A phenylalanine in a loop near the end of the chain is the landmark of this site on phosphoribosyl-AMP cyclohydrolase. Together with a nearby proline and valine it offers a hydrophobic patch, next to a loop rich in serine and glycine.

Target sequence: MEINFRHEINGQKVITAIAQDWKTGQILMVANMNKDALQKTIETGKAHYWSTSRNSQWLKGESSGHTQEVKEILVDCDMDAVVLKVKQNGAACHEGYFSCFFRKLNTKNIENFNEEDLETILEKVFNPDDVY

Starting minibinder, 79 residues in four helices: GEEELEEAIKYYFPKLPNYDFDSEEGALAFLKFYRARYEYLKLKGDREEMRMMAAYMVHMFRMLGREDEAEETIREFKQ

Binder helix 3 covered that patch (target F126, P128 and V131), while helices 1 and 2 met the target loop from G61 to T67. The structures were modeled, so read every effect on binding as a prediction rather than a measurement.

## Trial 1: P17Q+F33E+I74M

Binder P17 rested against target K46, F33 grazed the target's E62 to G65 stretch, and I74 brushed target D130 and V131. Against the target, these mutations made for a far worse predicted binder. The variant could not be placed reliably, so there were no new contacts to read. A glutamate near target E62 may have been repelled, but no mutation was tested alone.

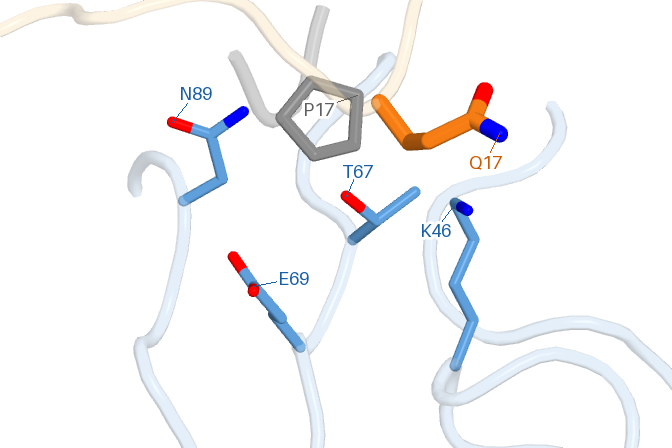
P17Q overlaid on the earlier pose near target K46, T67, E69 and N89, with the old side chain gray, the new one orange and target residues blue. Only one of the repeated predictions is pictured each time, with dashes for its possible hydrogen bonds; the text follows the consensus of the predictions, so the two can differ.

## Trial 2: F33T+Y34Q

On helix 2, F33 skimmed the serine-rich loop, while Y34 lay against target S64 and hydrogen-bonded to its backbone. A quick pass on the pair suggested it would hurt binding badly. No trustworthy pose emerged. Removing adjacent aromatic rings probably took away a broad surface for that loop to lean on.

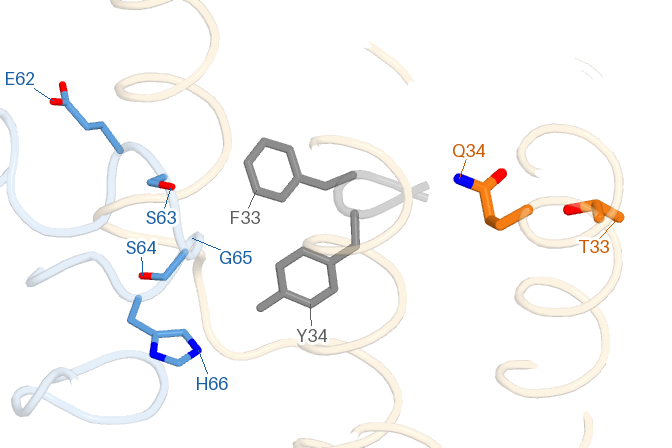
F33T+Y34Q overlaid on the earlier pose, with target E62 through H66.

## Trial 3: F13I+Y19R

Binder F13 nestled among target L59, G61, E62 and T67, and Y19 only just reached target K87 and N89. What these mutations did to predicted binding was weaken it sharply. The binder's placement became uncertain. Isoleucine may not span what the ring covered, and arginine could have brought unwelcome positive charge toward target K87.

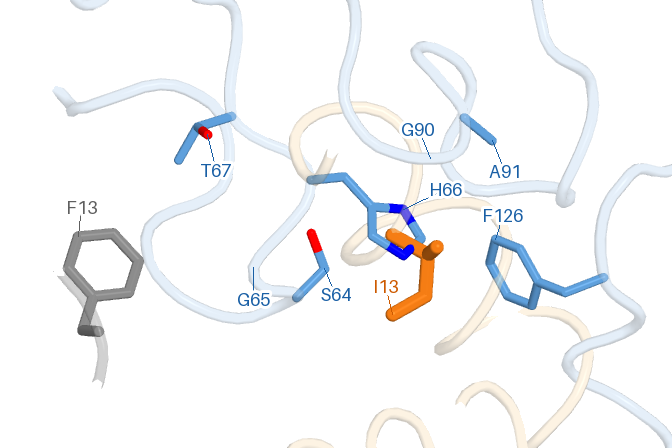
F13I overlaid on the earlier pose, with target residues including S64, G65, H66 and T67.

## Trial 4: F33S+K78L

Both original residues made only glancing contact, F33 with the serine-rich loop and K78 with target Y132. Once the mutations were made, the modeled interaction was severely undermined, leaving no dependable pose. Such light contacts don't explain so large a drop, though F33 might also have supported the binder's own fold.

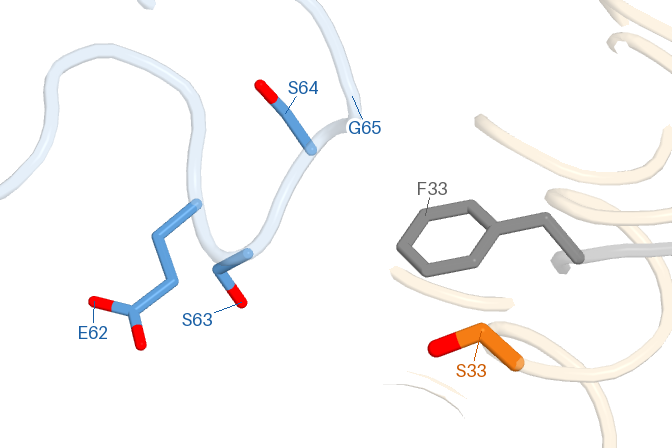
F33S beside target E62, S63, S64 and G65.

## Trial 5: F21N+R51F+F77L

Binder F21 sat in a loop against target H66, N89 and G90. R51 hydrogen-bonded to the backbone of target P128 and V131 and lay along V131 and Y132, while F77 also touched V131. With all three replaced, the binder was predicted to fall far short of the best design so far, still the starting one. No convincing complex formed in the model. Phenylalanine cannot supply arginine's hydrogen bonds, and losing the other two rings probably added to the damage.

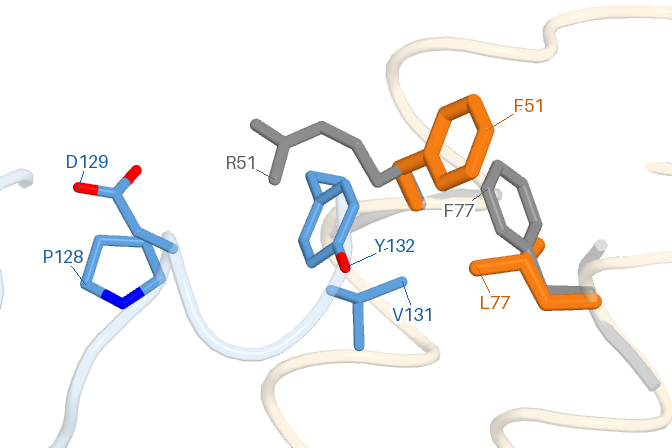
R51F+F77L overlaid on the earlier pose, with target P128, D129, V131 and Y132.

## Trial 6: L43I+A55V

L43 on helix 2 had no lasting contact with the target, and A55 on helix 3 touched target P128 and V131. Against the target, L43I+A55V made for a much better predicted binder, and both mutations were carried forward. V55 kept alanine's partners and also reached target F126, although binder M52 let go of P128. I43 stayed off the interface. Fuller coverage of the hydrophobic patch is the likely reason, but a contribution from I43 can't be excluded.

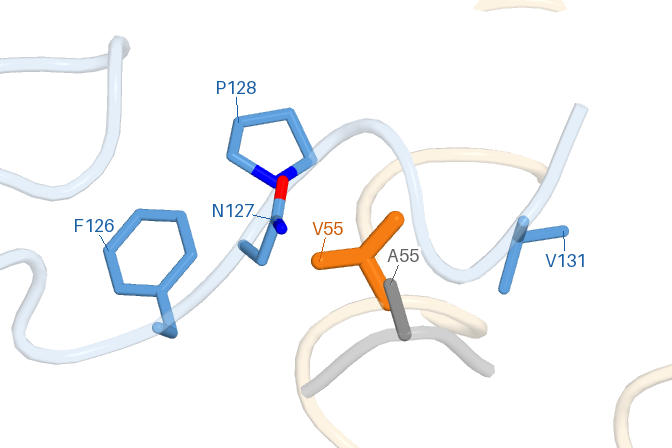
A55V with target F126, N127, P128 and V131.

## Trial 7: F21L+V55M

In the updated design, F21 touched target H66 and G90, and V55 covered the hydrophobic patch. A quick look at the prediction said the pair hurt binding, so it was dropped. M55 had the same partners as valine. L21 traded target G90 for N89, and both it and binder Y19 made backbone hydrogen bonds to N89. However, binder F13 lost target L59, G61 and E62, which may have outweighed those gains.

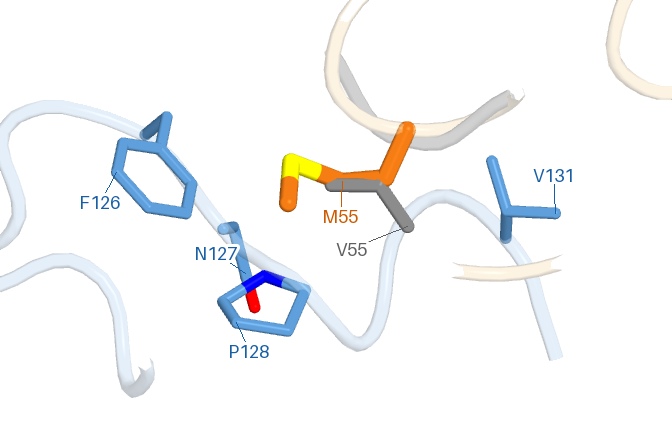
V55M with target F126, N127, P128 and V131.

## Trial 8: F61H+M63F

Neither F61 nor M63, both on binder helix 3, touched the target consistently. What F61H+M63F did to computed binding was strengthen it, and this became the best design so far. The new side chains also stayed off the target, and the only added contact was between binder P17 and target E69. That hardly explains the gain, which may have come from packing within the binder.

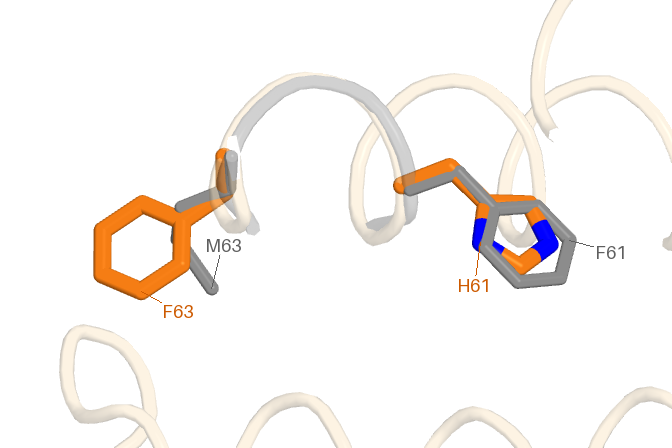
F61H+M63F, with no target residue close enough to draw.

## Trial 9: L16H+F30Y+R37A

Binder L16 brushed target G65, F30 pressed against it, and R37 lay on target S63 and hydrogen-bonded to its backbone. Once these mutations were in, the predicted interaction was greatly weakened. Y30 still met G65, but H16 and A37 made no stable contact and the binder shifted. Binder F13 lost target L59, G61 and T67, and new contacts, including a salt bridge from binder D22 to target K87, did not compensate. R37 may have helped hold the binder in register.

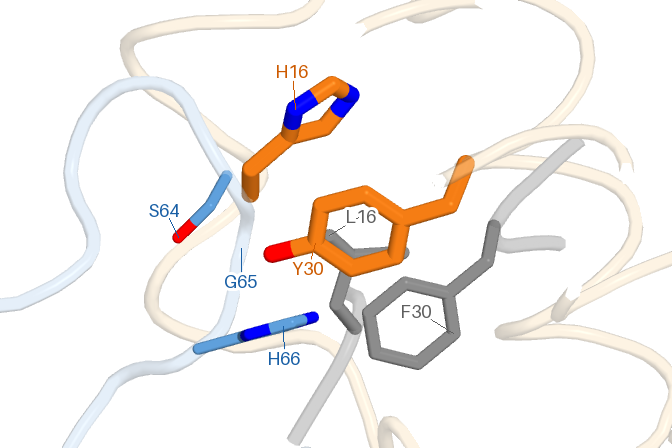
L16H+F30Y near target S64, G65 and H66.

## Trial 10: F33Y+R37L

F33 and R37 both leaned on target S63, with the arginine also bonding to its backbone. With F33Y+R37L in place, the modeled binder appeared to underperform the best design so far by a wide margin. Y33 merely grazed target E62 and S63, L37 grazed S63, and binder F13 lost target T67. Like alanine, leucine has no side-chain hydrogen-bond donor, a plausible common thread in both R37 trials.

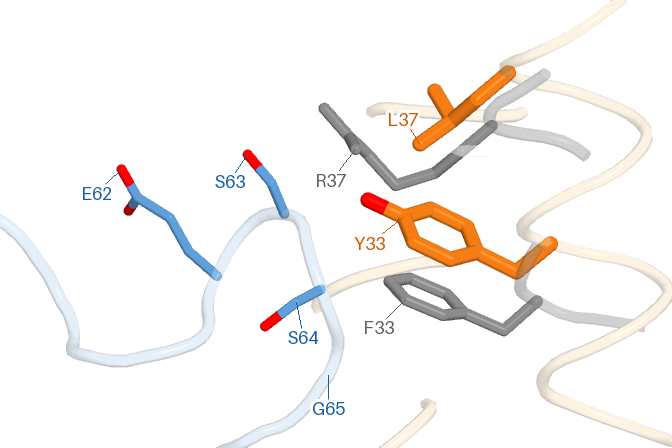
F33Y+R37L beside target E62 through G65.

## Trial 11: F13R+F33I+A54Y

F13 lay among target L59, G61, E62 and T67, F33 touched target S63, and A54 touched target V131. Against the target, this set made for a much poorer binder in the prediction. R13 formed a salt bridge with target E62 but gave up the ring's packing, I33 lost contact, and Y54 only skimmed V131. The pose moved, and binder H59 lost a hydrogen bond to the backbone of target V125. An ion pair was probably a poor exchange for so much close packing.

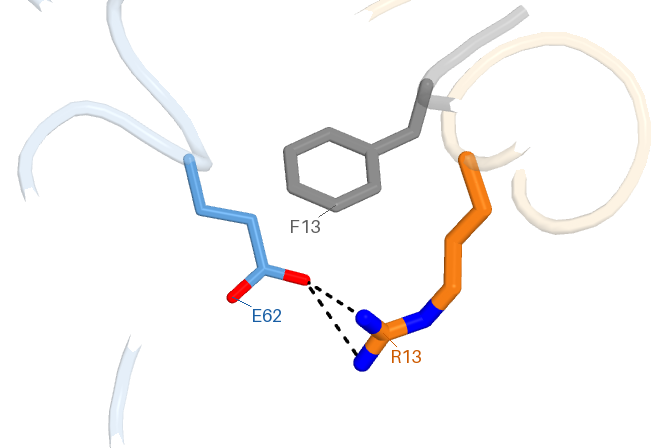
F13R and target E62, with the old binder overlaid on the new pose.

## Trial 12: P14D+Y56W+M60N

Binder Y56 bridged the two halves of the site, touching target S64, H66 and F126, while P14 and M60 had no regular target partners. A quick pass on this set predicted better binding, and all three mutations were kept. W56 retained tyrosine's partners. Binder Y19 and F21 gained backbone hydrogen bonds to target N89, and F21 reached target V125, while P17 left target E69. The larger ring may have filled the junction better, or the other mutations may have let the binder's loop settle.

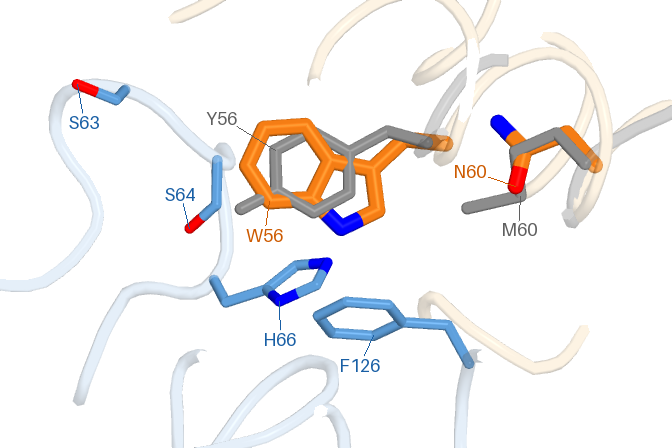
Y56W+M60N with target S63, S64, H66 and F126.

## Trial 13: Y34W+R62H

Y34 lay against target S64 and hydrogen-bonded to its backbone and to target H66, while binder R62 formed a salt bridge with target D130. What the pair did to expected binding was weaken it greatly. W34 kept only the bond to S64, and H62 disengaged. The binder loop's newly gained links to target N89 and V125 also disappeared, although binder L16 and F33 picked up target G65. Histidine is shorter than arginine and mostly neutral, so it probably could not hold the aspartate.

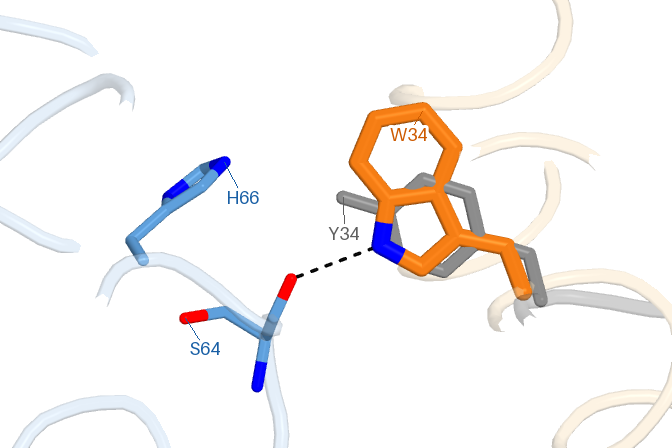
Y34W with target S64 and H66.

## Trial 14: V55A+R62K+I74V

V55 covered the hydrophobic patch, R62 paired with target D130, and I74 brushed target D130 and V131. Once all three were shortened, the computed interaction was badly undermined. A55 kept the same partners, but K62 only grazed D130, V74 only grazed V131, and binder F21 and H59 lost target V125. Positive charge alone apparently did not secure the salt bridge, and alanine may have filled the patch less snugly.

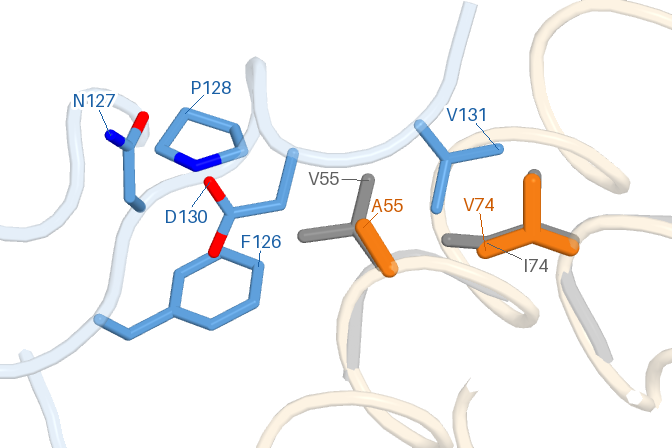
V55A+I74V with target F126, P128, D130 and V131.

## Trial 15: L16N+H59F+I74H

Binder H59 rested on target F126 and hydrogen-bonded to the backbone of target V125. L16 made light contact with target G65 and N89, as I74 did with target D130 and V131. With these mutations in place, the binder was predicted to trail the best design so far by a long way. Its position could not be modeled with confidence. Phenylalanine keeps a ring but cannot make histidine's hydrogen bond, and the two polar substitutions may have loosened the binder's core.

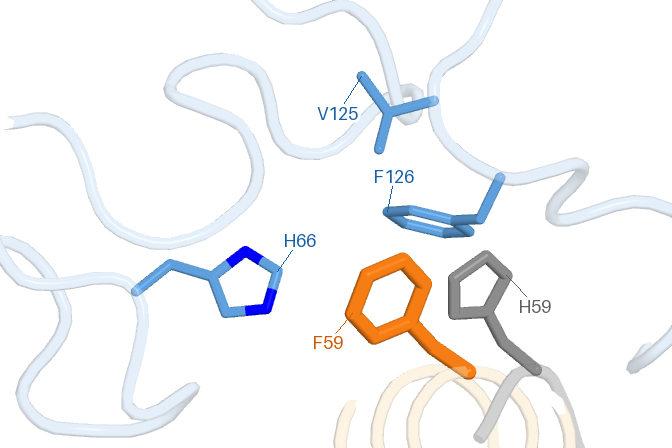
H59F with target H66, V125 and F126.

## Trial 16: V58E+I74V

Binder V58 and I74 both sat at the fringe of target D130 and V131. Against the target, V58E+I74V made for a far weaker predicted binder. E58 put a negative charge close to D130, and V74 fell out of contact. Binder R62 lost its salt bridge to D130, and R37 lost its bond to target S63. Charge repulsion is the likeliest cause, though I74V may have shared the blame.

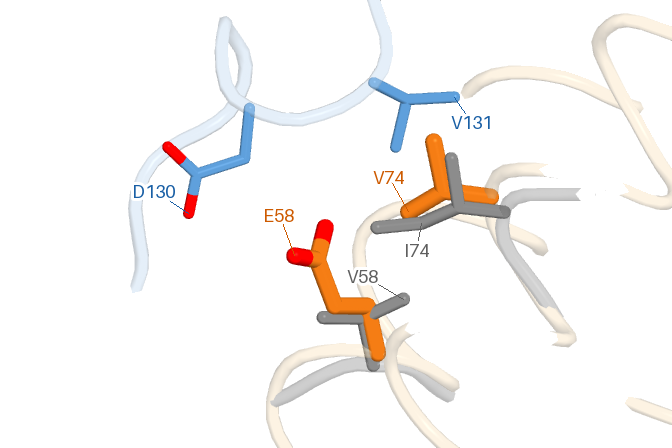
V58E+I74V beside target D130 and V131.

## Trial 17: Y34F+R51E

Y34 hydrogen-bonded to target S64 and H66, and R51 to the backbone of target P128 and V131. A quick pass on the pair predicted a heavy loss of binding. No reliable pose remained. Phenylalanine lacks tyrosine's hydroxyl and glutamate cannot donate to backbone carbonyls, so polar anchors were probably lost on both halves of the site at once.

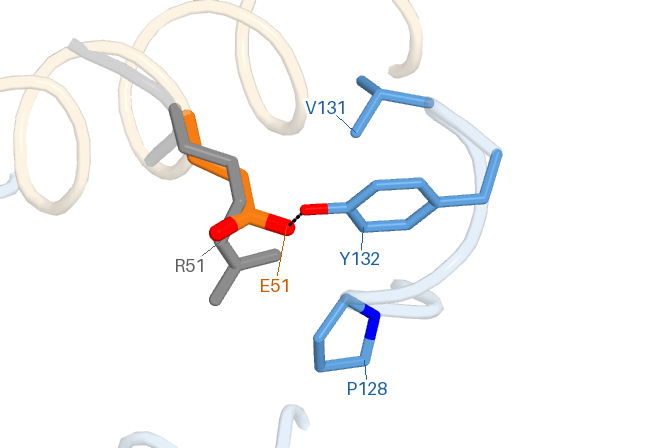
R51E with target P128, V131 and Y132.

## The resulting design

The best design overall came from trial 12 and carried P14D+L43I+A55V+Y56W+M60N+F61H+M63F. It was predicted to bind far better than the start, with a confidently modeled interface.

Final sequence: GEEELEEAIKYYFDKLPNYDFDSEEGALAFLKFYRARYEYLKIKGDREEMRMMAVWMVHNHRFLGREDEAEETIREFKQ

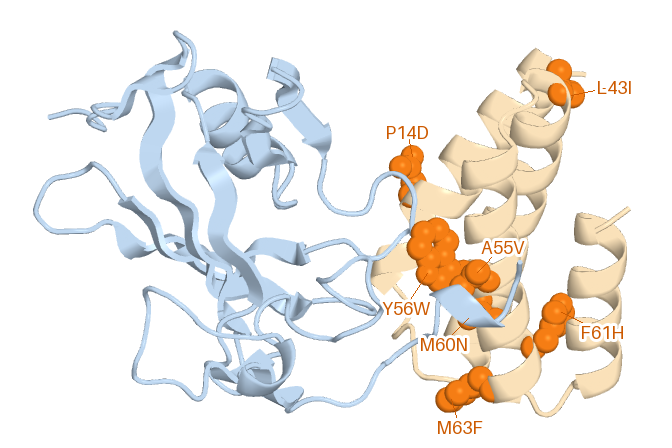
The whole final complex, with the target pale blue, the binder pale orange and side chains that differ from the start as orange spheres.

## What this target wants

Every trial combined mutations, so preferences at single positions are inferences. Over target F126, P128 and V131, the predictions favored a compact hydrophobic valine at binder position 55, with A54 and F77 alongside. They also favored a large aromatic at binder position 56, spanning from target F126 to S64 and H66.

Along the serine-rich loop, the favored designs kept aromatic rings at binder positions 13, 21, 30 and 33. They also kept side chains that hydrogen-bond to the target's backbone: Y34 to target S64, R37 to target S63, R51 to target P128 and V131, and H59 to target V125. Salt bridges from binder D20 to target K87 and from binder R62 to target D130 completed the interface, together with the binder loop's backbone bonds to target N89.

The predictions disfavored combinations that stripped those rings or hydrogen-bond donors, replaced binder R62 even with lysine, or placed an acidic side chain beside target D130.